Our target was the mRNA interferase RelE/StbE from Nocardiopsaceae: MTDQAYAVRFDAPAAKQVGKLDKPVQRRVLDKAHALAKDPRPPGCVQIKGAVDLWRVRVGDYRIVYTIRDGELLVLVLSVAHRGEVYRNL

The starting binder was this nanobody: EVQLVESGGGVVQPGGSLRLSCAASGFSIRNYHMYWYRQAAGIERELIASISTSGTTDYVDSVKGRFTISRDNSENTMYLQMNSLRAEDTGLYYCTALLILSRRGVIDLISYWGQGTLVTVSS

In silico complex, binder last:
């Protein structure tokens, strides 16, 4: 049997945000999300203050905001946006 | 049963070469992006090379010109040719696979990770 990696889903708003990115940035975002499947709480992740289930990681000037559902082995990505815009899209 | 099994690791002198293989079973790698990561003792796992479904490659600067990632979909296997090896290349090398599914405006990632093969570069 293979490893117990998390599934990773970008919800509709997050997927739309990814689609607007330049291809090199899209690739880096998808690569970062792939790593979250192995470790959803990597070094450098930040739990967003005041939100129990929200986490954030950086990809250059962009941020990935996600929640972790350990019981379902699921990482749900809610936003992918430039650091100055991340909270406008939540 | 899905598996990724790395092989080809070993002990080699500085300046030497090794070829790593990642054999997949239980799925076809054709639709998967493939990656090599490495992890030295006490250090975070590092992405070092990737190859897309269309064959597009990318490398971390420290291995560019020395390492070549390739895939052979008919053999269901990915490779890493490592030349001009240095002591800092020592570590556990993992292969991974990523399927990206886009439907109804949602993106799903399906990921598999291997167990690693050890590369030691020492005199």
């Amino acid at each position: 049997m293979t490893d117990q990696a998390y599934a990773v889903r970008f919800d509709a708003p997050a997927a739309k945000q990814v689609g607007k990115l330049d291809k090199p940035v899209q690739r880096r975002v998808l690569d970062k999300a792939h790593a979250l499947a192995k470790d959803p709480r990597p070094p450098g992740c930040v739990q967003i203050k005041g939100a129990v289930d929200l986490w954030r990681v950086r990809v250059g000037d962009y941020r990935i905001v996600y929640t972790i559902r350990d019981g379902e082995l699921l990482v749900l990505v809610l936003s992918v946006a430039h650091r100055g815009e991340v909270y406008r899209n939540l | 049963e899905v598996q990724l099994v790395e092989s080809g690791g070993g002990v080699v002198q500085p300046g030497g070469s090794l070829r790593l293989s990642c054999a997949a079973s239980g799925f076809s790698i054709r639709n998967y992006h493939m990656y090599w990561y490495r992890q030295a003792a006490g250090i975070e796992r590092e992405l070092i090379a990737s190859i897309s479904t269309s064959g597009t490659t990318d490398y971390v600067d420290s291995v560019k010109g020395r390492f070549t990632i390739s895939r052979d979909n008919s053999e269901n296997t990915m490779y890493l040719q490592m030349n001009s090896l240095r002591a800092e290349d020592t570590g556990l090398y993992y292969c991974t696979a990523l399927l990206i599914l886009s439907r109804r405006g949602v993106i799903d990632l399906i990921s598999y990770w291997g167990q690693g093969t050890l590369v030691t570069v020492s005199s």

The site spanned a target strand, V8 to F10, and nearby helices bearing A15, V18, R27, D31 and H34. Numbering is sequential along each chain and follows no antibody scheme. Every structure and binding change you will meet was computed, and none was measured.

We begin with S102R, in CDR3, which was predicted to bind better. The serine had no steady partner, whereas the arginine hydrogen-bonded to target Q26, presumably thanks to its longer reach. This variant became the parent, meaning the best design so far, on which further substitutions were made.

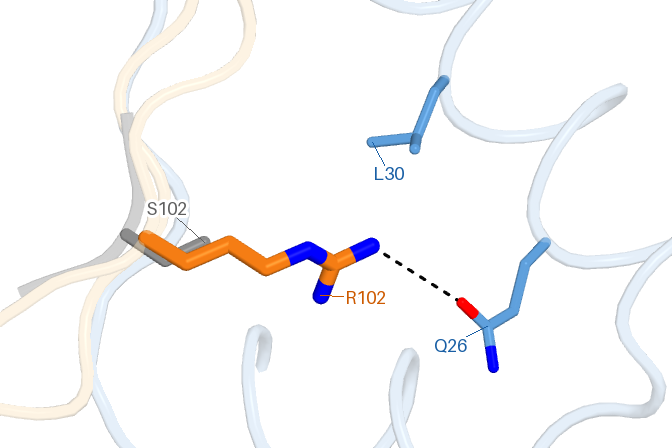
S102R is shown near target Q26 and L30, with the old side chain gray, the new one orange and target residues blue. Only one of the repeated predictions is pictured each time, with dashes for its possible hydrogen bonds; some don't hold up in repeat predictions, and the text doesn't count them.

Trial 2 combined Y35W, T96R and D108L, and predicted affinity decreased sharply. In the parent, Y35 hydrogen-bonded to target R27 and D31, T96 hydrogen-bonded to target H34, and D108 formed a salt bridge with target R9. The variant could not be placed reliably, so crowding around H34 and loss of the charge pair were only plausible explanations. The parent stayed.

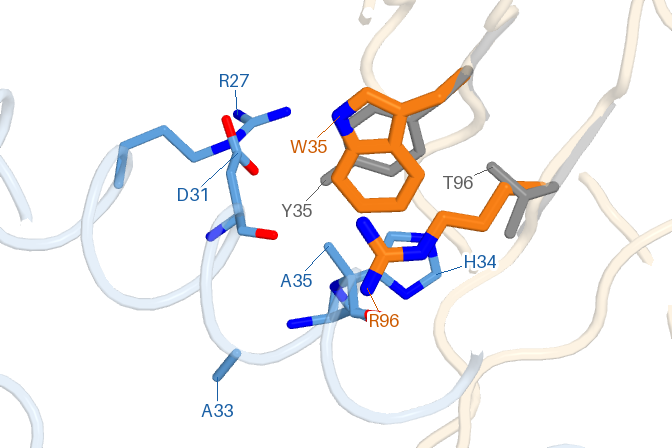
Y35W and T96R are overlaid on the parent's pose near target R27, D31 and H34.

With A97K, I107R and D108Q, trial 3 was expected to give a much weaker binder. Binder A97 had only grazed target H34, but I107 had rested against target F10, A15 and V18. No trustworthy pose emerged. A charge on that hydrophobic patch may have been costly, as may neutralizing D108, and none of these substitutions was kept.

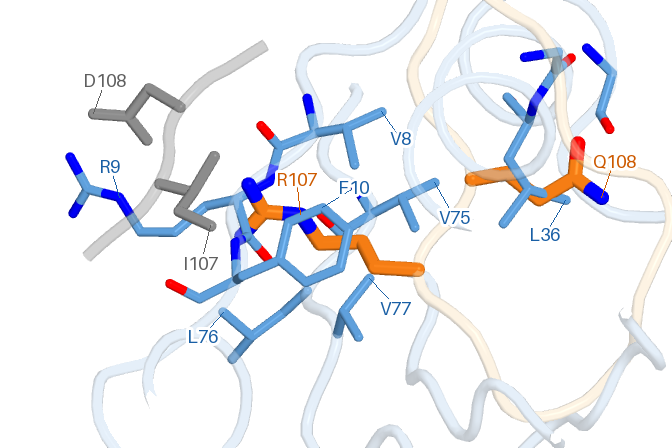
I107R and D108Q are superimposed on the parent's pose beside target V8, R9 and F10.

Trial 4 brought R30I, Y35N and R103E, and predicted binding was stronger. Binder positions 30 and 103 made no steady contact before or after. At 35, asparagine kept the hydrogen bond to target R27 but gave up the tyrosine's contacts with D31 and H34. Meanwhile, framework Y37 gained a hydrogen bond to the backbone of target D31 and packing against H34, and binder E44 formed a salt bridge with target K32. Perhaps the smaller side chain let the framework settle closer, although no substitution was tested alone. All three entered the parent.

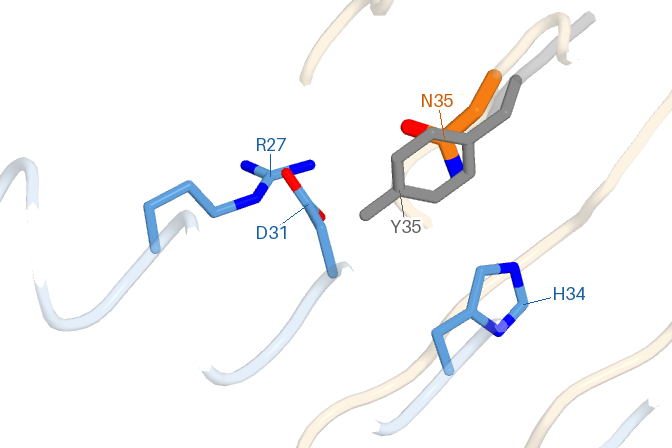
Y35N is shown with target R27, D31 and H34.

For D108F and L109W, in trial 5, the predicted effect was strongly negative. Binder L109 had nestled among target V8, F10 and A33, its backbone hydrogen-bonded to that of V8. The variant's placement was uncertain, but tryptophan may have been too large there, and phenylalanine could not replace the salt bridge to target R9. The parent was retained.

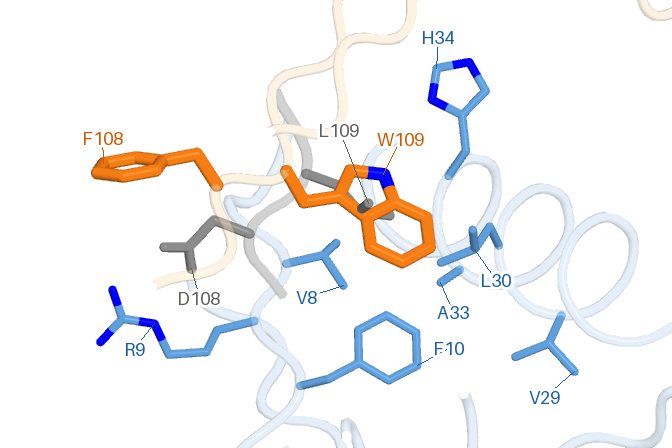
L109W and D108F are laid onto the parent's pose near target V8, R9, F10 and A33.

Trial 6, H33D alone, left predicted affinity about the same. The histidine had merely brushed target R27, the aspartate found no steady partner, and binder N35 lost its hydrogen bond to R27. An acid near an arginine thus did not guarantee a salt bridge. The parent kept H33.

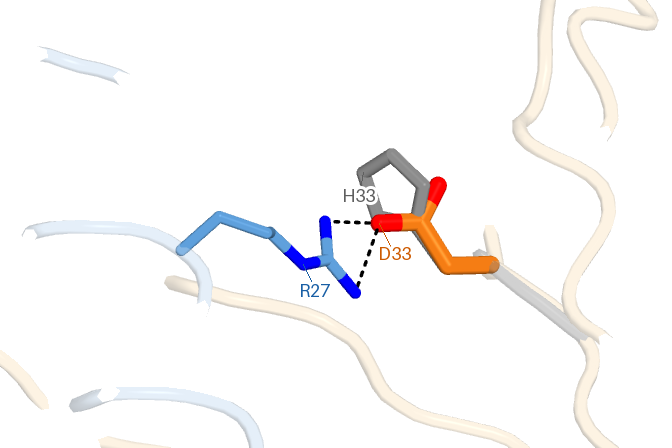
H33D is shown beside target R27.

Trial 7 paired G105A with I107M and was predicted to bind worse. Alanine, like glycine, only skimmed target D11, A12 and A15. Methionine preserved the backbone hydrogen bond with target F10 and packing on F10 and V18, but traded A15 for L30. Branched isoleucine may have fitted this patch better than a flexible chain. Neither substitution went forward.

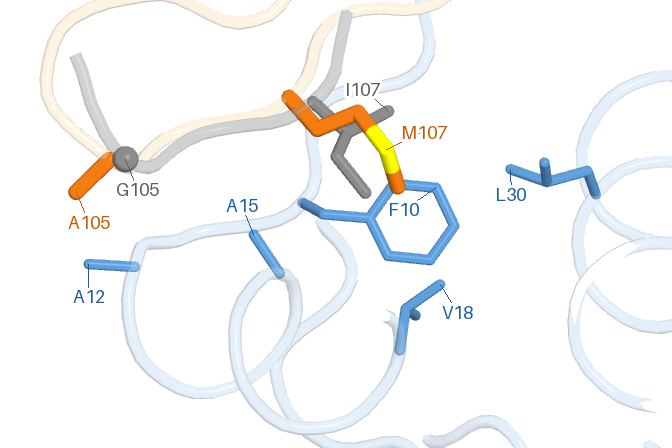
I107M and G105A appear with target F10, A12, A15, V18 and L30.

In trial 8, D108L and L109F made predicted binding far weaker. L108 lay against target R9 without a salt bridge, while F109 added contacts with target L30 and H34. Elsewhere, binder D58 paired with target R27 and binder Y37 bonded to H34, but the binder's N35, I107 and S111 lost interactions with target R27, V18 and H34, respectively. The new contacts apparently could not repay those losses, and the parent stood.

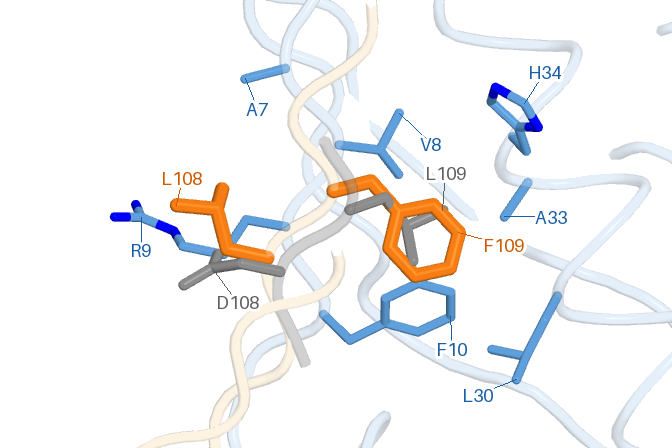
L109F and D108L appear with target V8, R9, F10, L30, A33 and H34.

Trial 9 introduced H33N, N35Y and R104G, with a large decrease in predicted affinity. Neither N33 nor G104 held a target contact. The restored tyrosine bonded to target D31 and leaned on H34, yet binder Y37 and W113 lost their hydrogen bonds to the backbones of those same residues. That fitted the idea that bulk at 35 held the framework away. The variant was dropped.

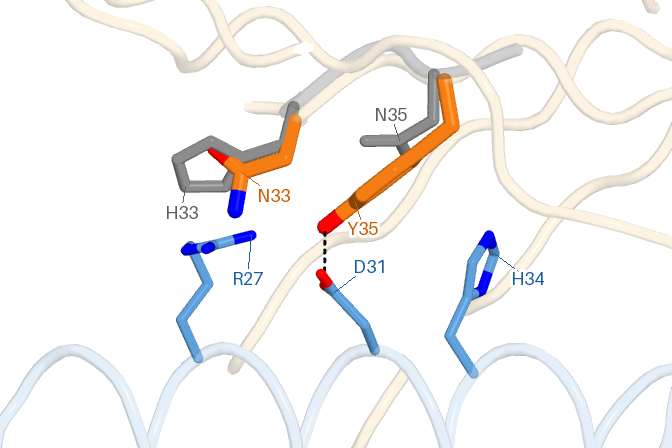
N35Y and H33N are shown near target R27, D31 and H34.

T96S, L98T and V106R, in trial 10, were expected to make a far weaker binder. S96 and T98 both hydrogen-bonded to target H34 and packed against it. R106 still touched target D11, as valine had, but brought positive charge close to target R9, and binder N35 lost its bond to R27. Repulsion was one possible cause, and trimming the side chains around H34 was another. The parent remained.

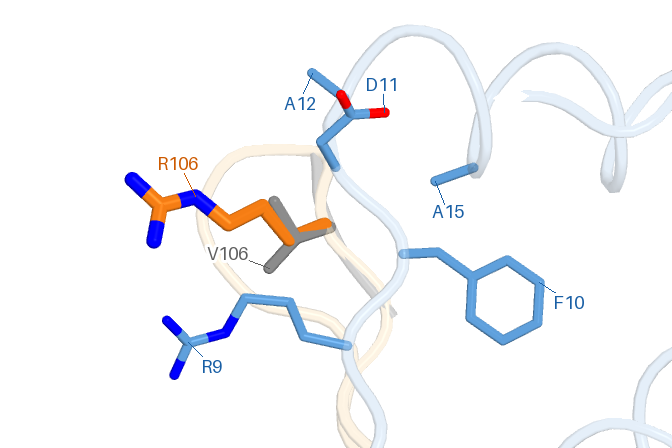
V106R is shown with target R9, F10, D11, A12 and A15.

In trial 11 came H33R and S54D, and predicted affinity increased. Where histidine had hardly reached target R27, arginine formed a salt bridge with target D31, despite lying near R27's like charge. Binder D58 also paired with R27, replacing the hydrogen bond from N35, and binder L109 gained packing on target H34. Position 54 had no steady contact either way. The new charge pairs probably helped, though the two substitutions were not separated, and both joined the parent.

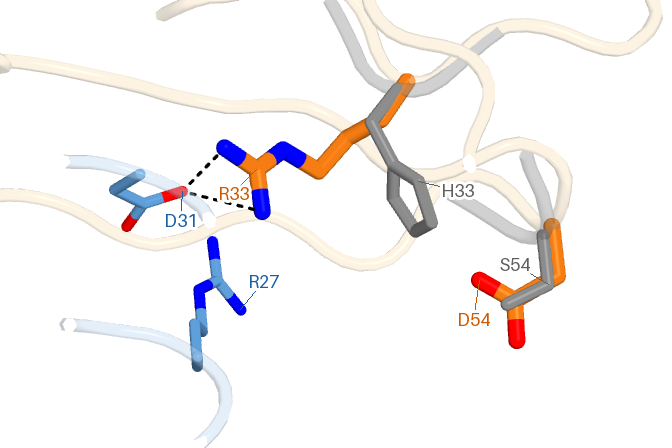
H33R and S54D appear with target R27 and D31.

Trial 12, carrying R33T, I107N and L109F, was predicted to bind much worse. It yielded no dependable pose. The substitutions removed the charge facing target D31, put a polar group where isoleucine had met target F10, A15 and V18, and enlarged the side chain beside target V8 and A33. Any of these could have contributed, and none was adopted.

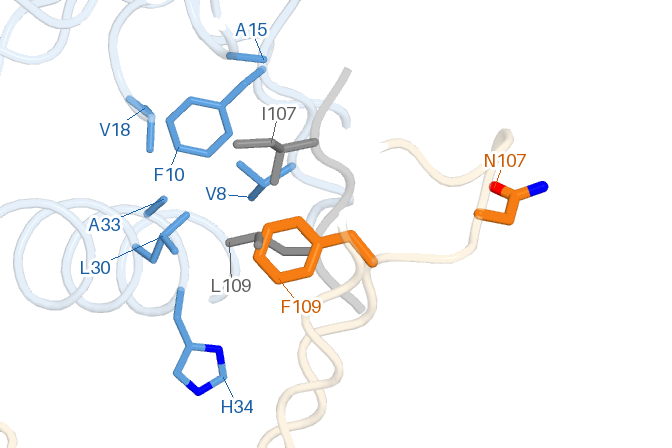
L109F and I107N are overlaid on the parent's pose near target V8, F10, A15, V18 and A33.

The predicted effect of S111G, in trial 13, was negative. Serine had hydrogen-bonded to target H34, which glycine scarcely touched. Because this substitution came alone, it pointed fairly directly to a useful hydroxyl, although glycine's flexibility may also have mattered. S111 stayed.

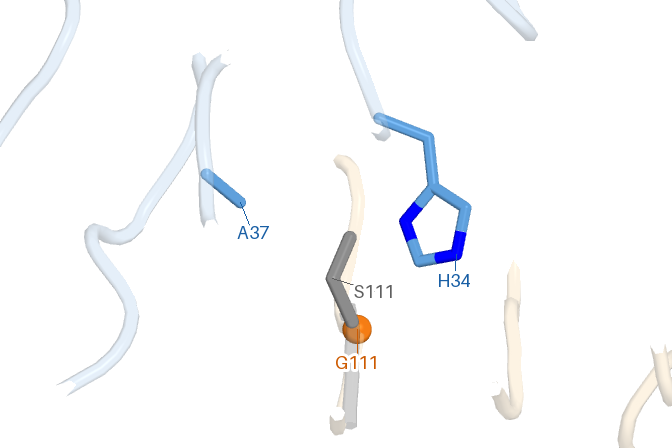
S111G is shown beside target H34 and A37.

With D108W and L109T in trial 14, predicted binding was much weaker. The complex could not be modelled with confidence. Tryptophan offered no charge for target R9, and threonine had less hydrophobic surface than leucine for target V8, F10, A33 and H34, so both were plausible liabilities. The parent was unchanged.

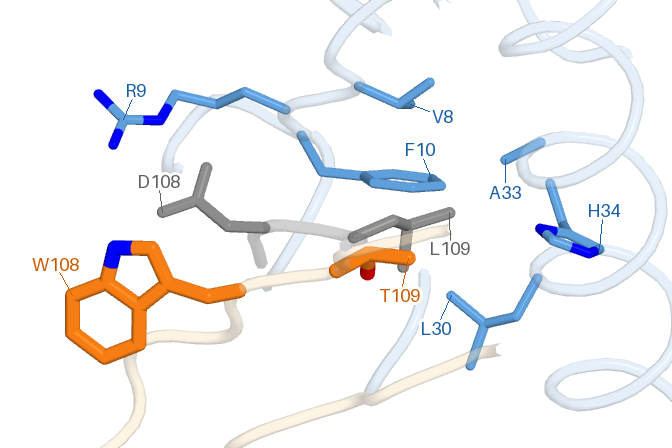
L109T and D108W are placed on the parent's pose near target V8, R9, F10, A33 and H34.

Trial 15 combined R33H, G105P and I107L, and was expected to be a weaker binder. Histidine gave up the salt bridge to target D31, and L107 held target F10 but lost A15 and V18. Proline gained packing on target A12, as did binder V106 and D108 on target R9, seemingly without making up the difference. The variant was set aside.

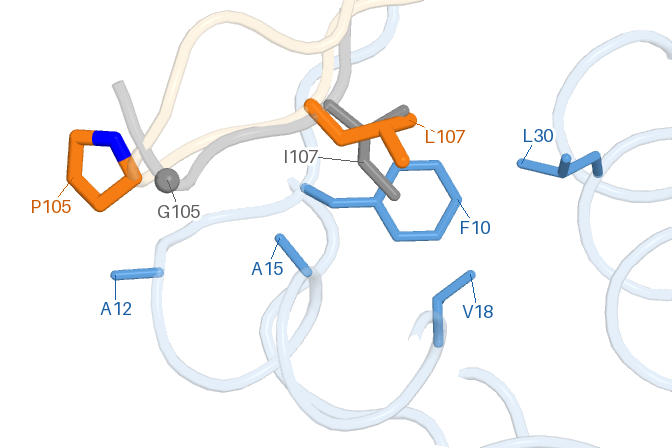
I107L and G105P appear with target F10, A12, A15 and V18.

In trial 16, N35Y, R104Y and V106I decreased predicted affinity greatly. Position 104 still had no steady partner, and I106 added packing on target R9. Tyrosine at 35 again engaged target D31 and H34, while binder Y37 lost both and binder E44 lost its salt bridge to target K32. The echo of trial 9 suggested that this tyrosine competed with framework contacts. The parent was kept.

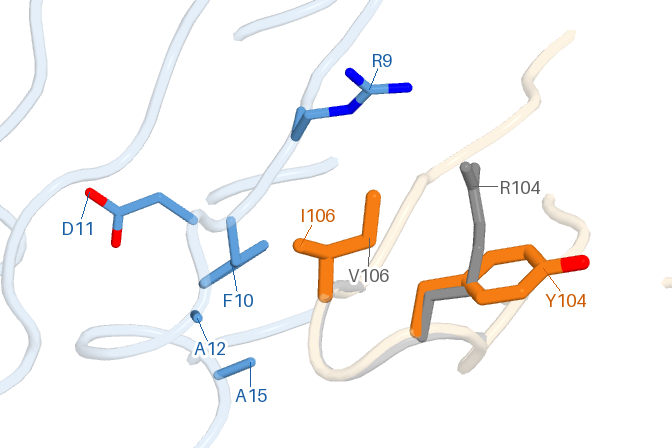
V106I and R104Y are shown with target R9, F10, D11, A12 and A15.

The best design overall was therefore that of trial 11, carrying R30I, H33R, Y35N, S54D, S102R and R103E. It had a confidently modelled interface and was predicted to bind far better than the start: EVQLVESGGGVVQPGGSLRLSCAASGFSIINYRMNWYRQAAGIERELIASISTDGTTDYVDSVKGRFTISRDNSENTMYLQMNSLRAEDTGLYYCTALLILRERGVIDLISYWGQGTLVTVSS

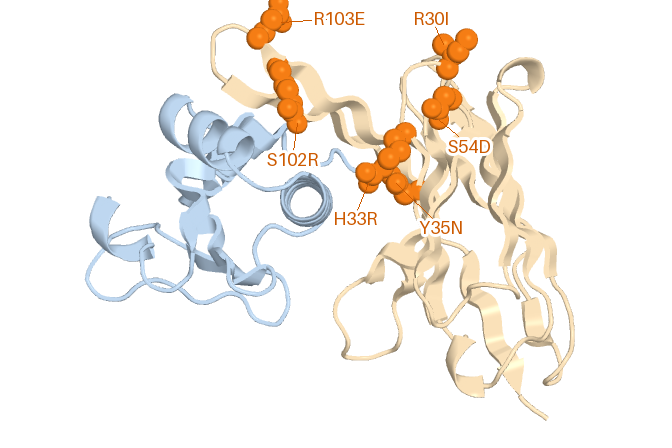
The whole final complex is shown with the target pale blue, the binder pale orange and the side chains that differ from the start as orange spheres.

So what did this target want from a binder? Along its strand, the predictions favored CDR3 backbone pairing through I107 and L109, with those aliphatic side chains on the hydrophobic patch around target F10 and acidic D108 between them facing target R9. Around target H34, they favored the binder's small hydroxyl residues T96 and S111, with packing from L98, Y37 and W113. They also favored complementary charges: binder R33 for target D31, D58 for target R27, and E44 for target K32. Arginine at binder 102 helped when introduced, though its bond to target Q26 did not persist.

The predictions disfavored removing the hydroxyl at 111, and they disfavored variants that put a large aromatic at 35, placed a positive charge at 106 near target R9, or replaced any of I107, D108 and L109. Apart from S111G, those substitutions always came with others, so their individual costs remained inferences.